# Fitting a helical minibinder to a DUF4440 domain

How can a helical protein grip a row of strands where greasy side chains lie among charged and polar ones? It must cover the hydrocarbon without stranding polar groups that would otherwise be bonded to water. The target posing this problem is a DUF4440 domain-containing protein from unclassified Gemmatimonadota.

Target sequence: MRSSPALIPITMLAAALACRPAPPAGLSDADRTALRAATDSFVQRVRRADWPAAAKLFGQTAVFMPTQQRAVTGQANIEAWMKAFPPISAFDVKVVSVDGGGDIAYMAGIYIMTITPPGGKPIVDTGKYLTVSRRQPDGSWPIVADIFNSDLAPPKH

Starting binder, 93 residues: MEYKLSFDELEKIEEEGEKEGLSDKEIGERIIEKFEKDNGDFSEEEKKLAEEAIDIYAEKDDEKREKFLKKMEKYKDSEFFHFLLIVVYLREF

In silico complex, binder last:
């Protein structure tokens, strides 16, 4: 029994559409959960001044770009940078967006911190950050690049 | 004691207030009341600043927030200032 050659079955049309390249997959719920947990861990480690543990959230060759300073490359150099930072008495972040695809994620957010320069009074800084992380086979999301910069005017003279 | 008022802690208050059907201003007032409960009553000047922060929170007004940040640079109480920054940024852009 022959089908009419003028008709394209719906099944064949659906198959043709299914053969088109799919858009890259976005982050899964598990990925988003892991990224937020990593952010929480970073905040807690900063609040405890546990700089070795905070630095371990960065990849071995990560690039860290602090406000008004040259980039710092490598986990060990990032740890040294954190140890040299003025004491932090309060640190908070708000994650504004989490997006990405494949094994790359980026998170944008706001930071607020209270720091005390040696011999000085406490000062509050606030600004924004962008963090890029890469998923590892074990499901962790080390930071591979991070930048933050202040929303406030730098101290003047 | 007690609780460190952070974005995470205040977001919990927001979630609870939303489930209860509170307005944004009522949620902001609850957040301020929580801070006073934990840290003692505000002075008259502090009350005015906290009310301004609640209005910014409820209105999501970026221009008012920017002016508020500039006004707050001169305050010396870092814990109170840090808290007000959390309030005005809680509803983020």
């Amino acid at each position: 029994m022959r089908s009419s050659p003028a008709l394209i079955p719906i099944t064949m049309l659906a198959a043709a559409l299914a053969c088109r390249p799919a858009p890259p997959a976005g982050l899964s719920d598990a990925d988003r959960t892991a990224l937020r947990a990593a952010t929480d861990s970073f905040v807690q480690r900063v609040r405890r001044a546990d700089w070795p543990a905070a630095a371990k959230l960065f990849g071995q060759t990560a690039v860290f770009m602090p406000t008004q300073q040259r980039a710092v490359t490598g986990q060990a150099n990032i740890e040294a940078w954190m140890k040299a930072f003025p004491p932090i008495s309060a640190f908070d972040v708000k994650v504004v967006s989490v997006d990405g695809g494949g094994d790359i994620a980026y998170m944008a957010g706001i930071y607020i911190m209270t720091i005390t320069p040696p011999g000085g009074k406490p000062i509050v800084d606030t600004g924004k950050y962008l963090t890029v992380s890469r998923r590892q086979p074990d499901g962790s999301w080390p930071i591979v690049a991070d930048i933050f910069n202040s929303d406030l005017a730098p101290p003047k003279h | 004691m007690e609780y460190k008022l952070s974005f995470d802690e205040l977001e919990k208050i927001e979630e609870e207030g939303e489930k209860e059907g509170l307005s944004d201003k009522e949620i902001g007032e609850r957040i301020i009341e929580k801070f006073e409960k934990d840290n003692g009553d505000f002075s008259e000047e502090e009350k005015k600043l906290a009310e301004e922060a609640i209005d910014i929170y409820a209105e999501k007004d970026d221009e008012k927030r920017e002016k508020f940040l500039k006004k707050m640079e001169k305050y010396k109480d870092s814990e109170f200032f840090h808290f007000l920054l959390i309030v005005v940024y809680l509803r983020e852009f």

Every structure and outcome here reflects a prediction model's view of the interface, and none is a laboratory measurement. Replacements are always in the binder, and each mutant is compared with the parent, the best design so far.

## The loops and helix 5

What does E2K/K76D, a pair of charge reversals in loops, do?

Result: The mutant is predicted to bind more tightly and becomes the parent. Neither old residue has a steady target contact, nor does K2, but D76 forms a salt bridge with target K121. Binder S78 and I86 also gain contacts with target P122 and D92, respectively. The new charge pair is a plausible cause, though it is not tested alone.

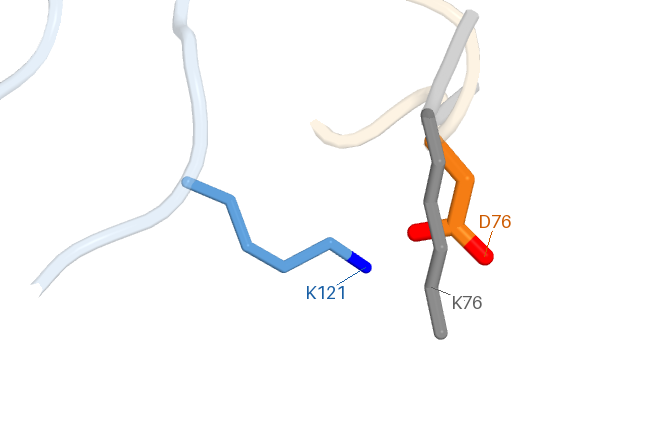
K76D beside target K121, with the old side chain in gray, the new one in orange and target residues in blue. The close-ups each come from a single predicted structure, whose polar contacts are dashed; the text goes by what most predictions agree on, which may be fewer bonds.

How does F81A, in helix 5, fare?

Result: The modelled interaction gets stronger, and A81 is kept. F81 rests against target V124, which alanine hardly reaches. However, binder E73 gains a backbone-to-backbone hydrogen bond with V124, while binder L69 and K74 meet target T126 and I123. Although S78 loses its contact, removing the ring seems to let helix 4 settle against the strand.

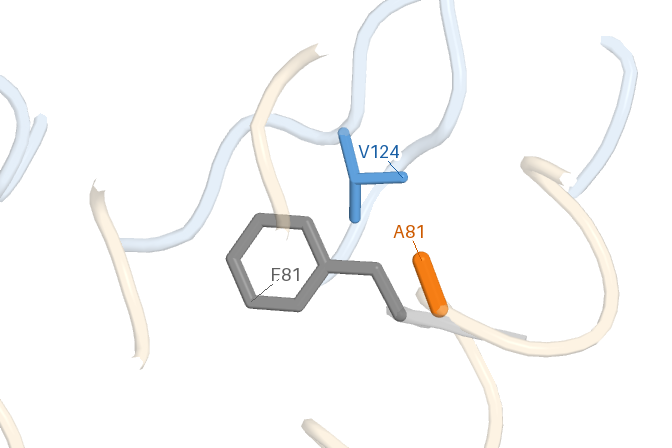
F81A with target V124.

## Helix 1 and helix 4

What follows from F7M/L90K, in helices 1 and 5?

Result: The pair is predicted to impair binding severely and is dropped. In the parent, F7 lies across target D92, V93, K94 and I112, and L90 makes a backbone hydrogen bond to K94. The mutant has no reliable modelled placement. Losing the flat ring or putting a positive charge near K94 could each be responsible.

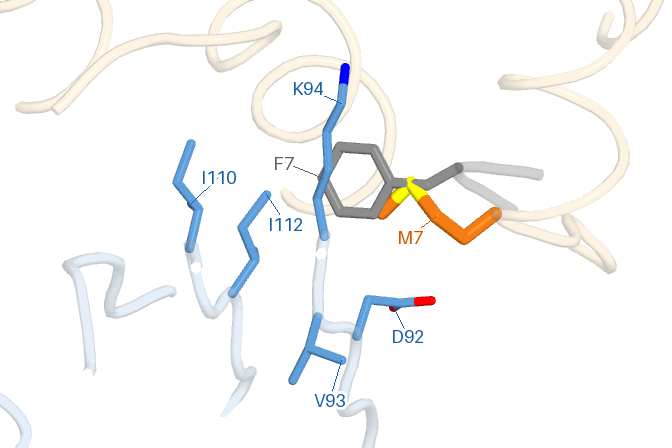
F7M with target D92, V93, K94 and I112.

How do the branched, nonpolar side chains of E11V/E73I fare?

Result: This mutant is predicted to bind far more weakly, so the parent stays. E11 only grazes target K94, and V11 has no lasting contact. I73 still touches target L152 but lacks the backbone bond to V124, and binder K74, H82 and L85 each lose a contact. A side chain can disturb a backbone bond by shifting the chain, which may happen here.

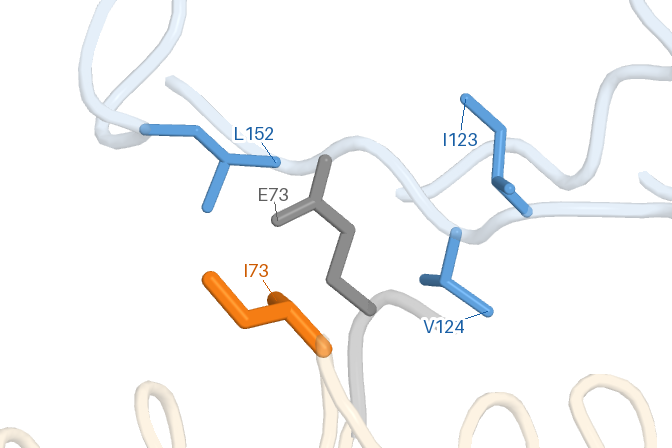
E73I with target I123, V124 and L152.

What happens when F7S/E73D shortens two side chains?

Result: The change is computed to be strongly unfavorable and is discarded. No dependable arrangement of the complex emerges. Serine cannot cover the patch under F7, and aspartate has less reach than E73, which touches target L152. Their separate effects are unknown.

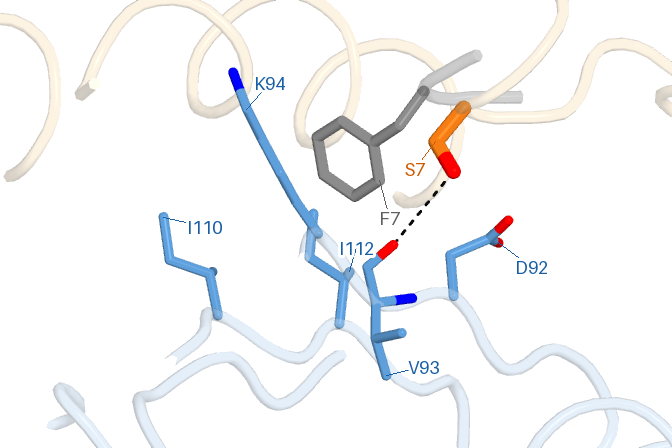
F7S with target D92, V93, K94 and I112.

What is the effect of E73I/I86Y, in helices 4 and 5?

Result: The modelled interaction gets much weaker, and the parent stands. I86 normally sits against target D92 and I112, where tyrosine might be too bulky, but the mutant's position is too uncertain to tell. Both mutants containing I73 fare badly, which casts suspicion on it without isolating it.

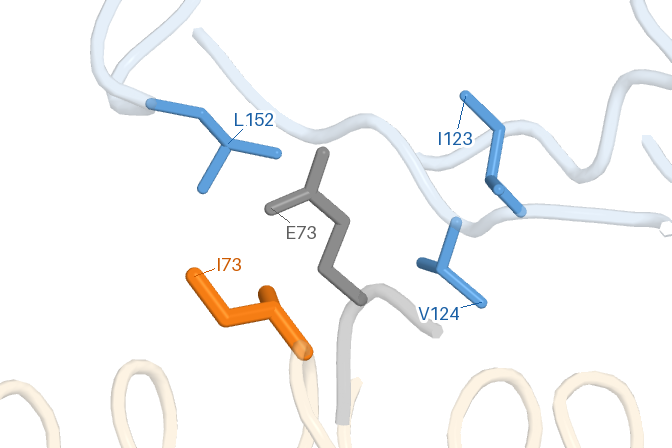
E73I with target I123, V124 and L152.

## Helix 5, the tail and their neighbors

What comes of I86M/F93Y, in helix 5 and the terminal loop?

Result: The pair is predicted to improve binding and is carried forward. M86 keeps isoleucine's contacts with target D92 and I112, using a more flexible, unbranched chain. Y93 touches target I110 as well as V96, whereas the parent's F93 meets only V96. Closer nonpolar packing is a reasonable explanation, but either replacement could supply the gain.

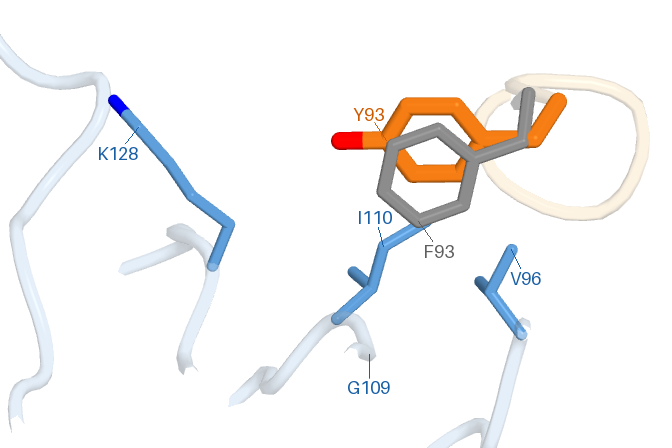
F93Y with target V96 and I110.

Does the negative charge of L90E make a difference?

Result: Predicted binding is essentially unchanged, so L90 stays. E90 keeps the backbone bond to target K94 and adds a salt bridge with it, while binder Y89 loses its hydrogen bond to target D151. The two may offset each other, and an exposed salt bridge often adds little because water already satisfies both charges.

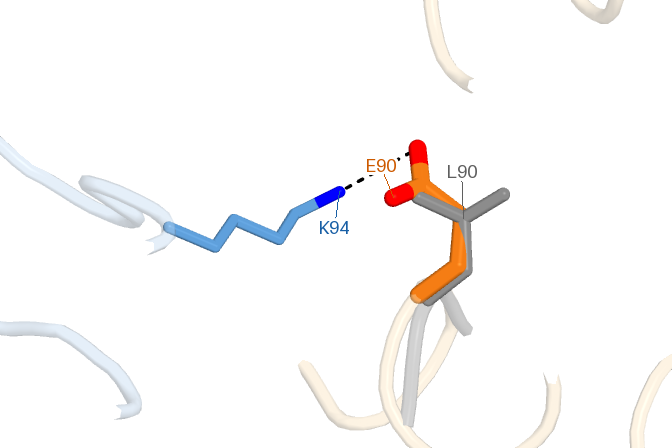
L90E with target K94.

How does L69F, which puts a ring on helix 4, fare?

Result: It is computed to be unfavorable and is not kept. F69 retains leucine's contacts with target D151 and L152 and adds T126. Despite some gains elsewhere, the hydrogen bonds from binder E73 to target V124 and from binder H82 to target D92 disappear, as does the K74 contact with target I123. The larger side chain may push its neighbors out of position.

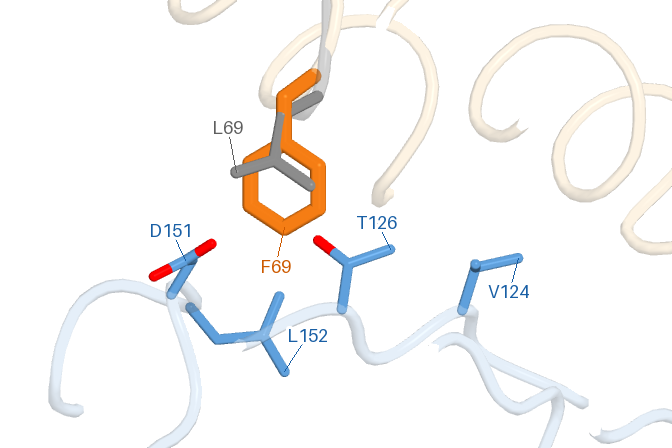
L69F with target T126, D151 and L152.

What does F7W/L85I do in helices 1 and 5?

Result: The mutant is predicted to bind more weakly, leaving the parent in place. W7 touches the same residues as F7, and I85 matches L85 in meeting target I112, V124 and T126. Only the contact between binder L69 and target D151 is lost, so the contacts explain little.

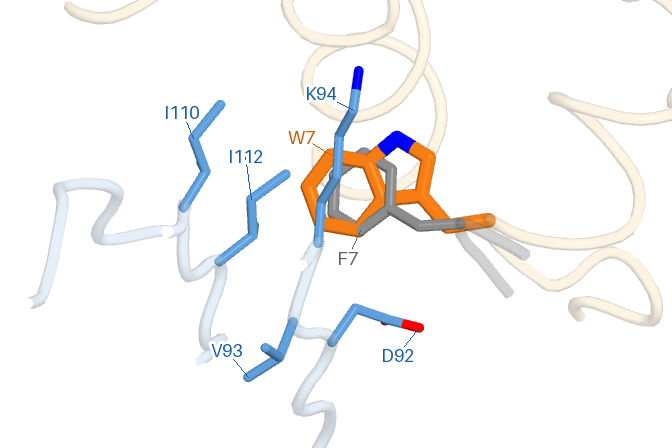
F7W with target D92, V93, K94 and I112.

And D76W/Y93Q, which alters two loops?

Result: Predicted binding weakens sharply, and both replacements are dropped. D76 only brushes target K121 in this parent, and W76 finds no stable partner. Q93 scarcely reaches target V96, giving up tyrosine's packing on V96 and I110. Helix 4 also loses its backbone bond to target V124, suggesting that the disturbance spreads beyond the replaced residues.

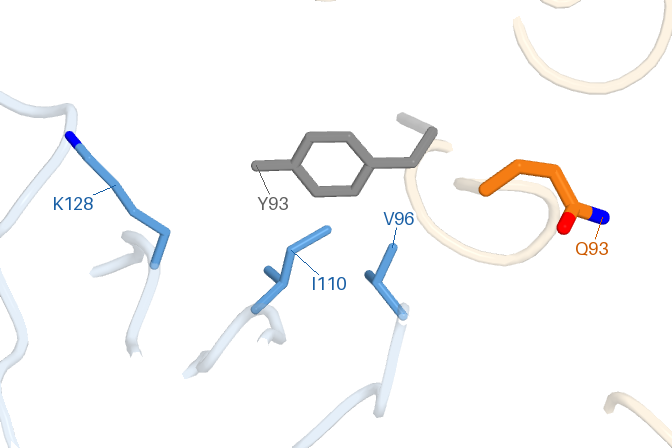
Y93Q with target V96 and I110.

## Across the strands

What is the outcome of F7L/E73N?

Result: The modelled interaction gets weaker, so the parent is retained. L7 touches target D92, V93 and K94 but misses I112. N73 meets target I123 and V124 and still bonds to the V124 backbone, but the backbone-to-backbone pairing and the L152 contact are gone. Binder Y89 also loses target I110 and D151. Either replacement could account for the decline.

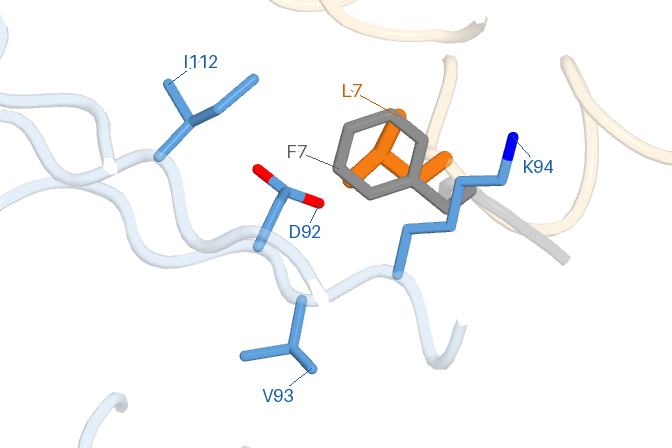
F7L with target D92, V93, K94 and I112.

How does S78T/L85M, within helix 5, compare?

Result: The pair is predicted to impair binding and is set aside. T78 packs against target P122 and V124, which serine only skims. M85 keeps target V124 and T126 but loses I112. Leucine's branched tip may fill that hydrophobic space better, though the threonine could also contribute.

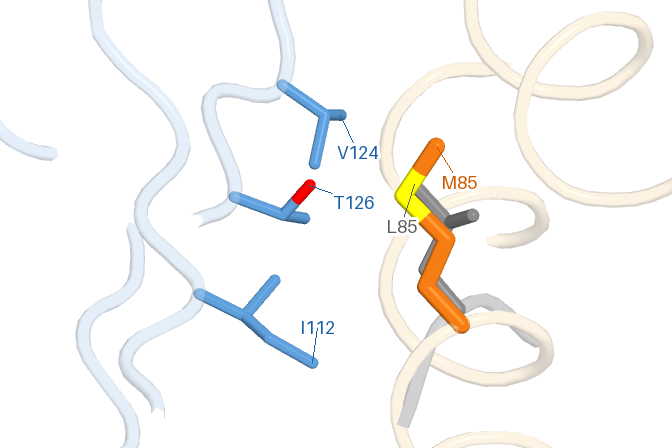
L85M with target I112, V124 and T126.

What about F7R/L69V, in helices 1 and 4?

Result: This combination is computed to be highly unfavorable and goes no further. The model cannot place the binder with confidence. Arginine would bring a positive charge to the ring's site beside target K94, and valine may fall short of target D151 and L152, which L69 touches. Neither explanation is tested separately.

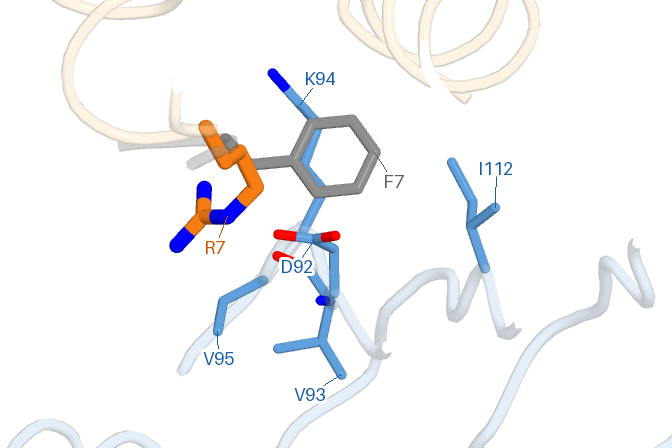
F7R with target D92, V93, K94 and I112.

## The far end of helix 5

What does removing a hydroxyl with Y89F do?

Result: The modelled interaction stays about as strong, and the parent keeps Y89. F89 still packs on target I110 and T126 but cannot make tyrosine's hydrogen bonds to T126 and D151. Those bonds apparently bring little net benefit on this ring.

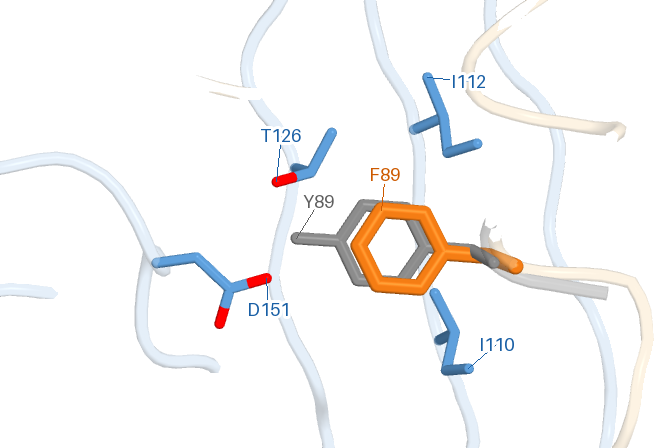
Y89F with target I110, T126 and D151.

What does exchanging the ring for an amide with Y89Q do?

Result: The mutant is predicted to bind more tightly and becomes the parent. Q89 keeps the contact with target I110 and the hydrogen bond to T126, while giving up the packing on T126 and the bond to D151. Binder L69 and K74 each lose a contact, and binder K4 nears the like-charged target R47, so the contacts do not readily explain the gain. A slimmer, flexible polar side chain may simply fit better than either ring.

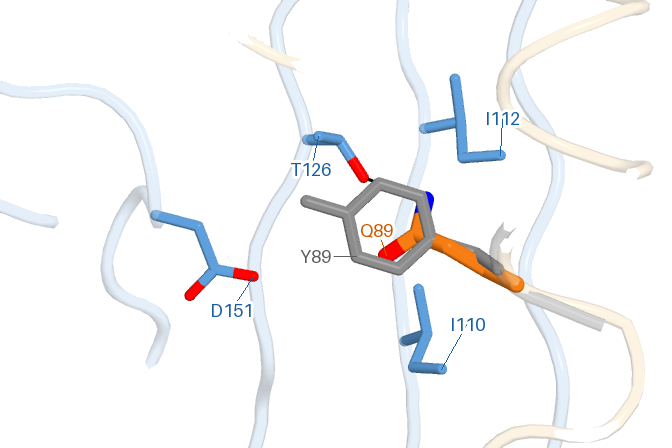
Y89Q with target I110, T126 and D151.

## What this target wants

The best design carries E2K/K76D/F81A/I86M/Y89Q/F93Y. It has a confidently modelled interface and is predicted to bind far more tightly than the starting binder.

Final binder: MKYKLSFDELEKIEEEGEKEGLSDKEIGERIIEKFEKDNGDFSEEEKKLAEEAIDIYAEKDDEKREKFLKKMEKYDDSEFAHFLLMVVQLREY

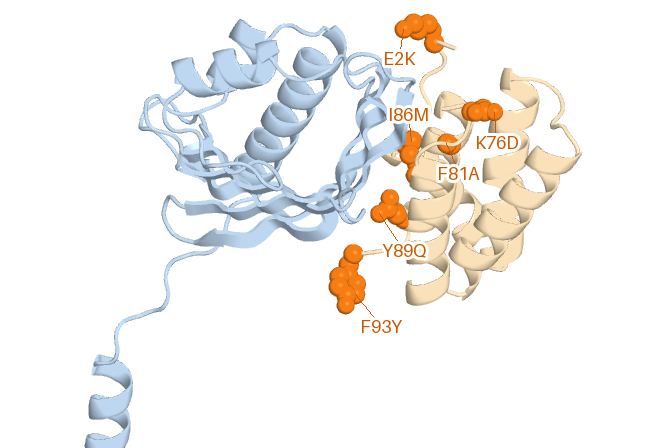
The final complex, with the target in pale blue, the binder in pale orange and side chains that differ from the start as orange spheres.

The predictions favor nonpolar packing around target I112, supplied by binder F7, L85 and M86. Beside them, H82, never replaced, packs on the same patch and hydrogen-bonds to target D92 and T114. Every mutant lacking F7, L85 or E73 is predicted to bind more weakly, although each carries a second replacement.

Near target V124, the predictions favor a small residue at binder position 81 and an intact backbone bond from E73, with leucine preferred to phenylalanine at 69. Around the edges, they favor glutamine at 89 for target I110 and T126 and, less certainly, an aromatic residue at 93 for target V96. The acidic binder residues D76 and E11 pair with target K121 and K94.

They argue against bulky rings at binder positions 69 and 81, and against adding a contact at the expense of existing hydrogen bonds. An extra salt bridge from position 90 brings no predicted gain.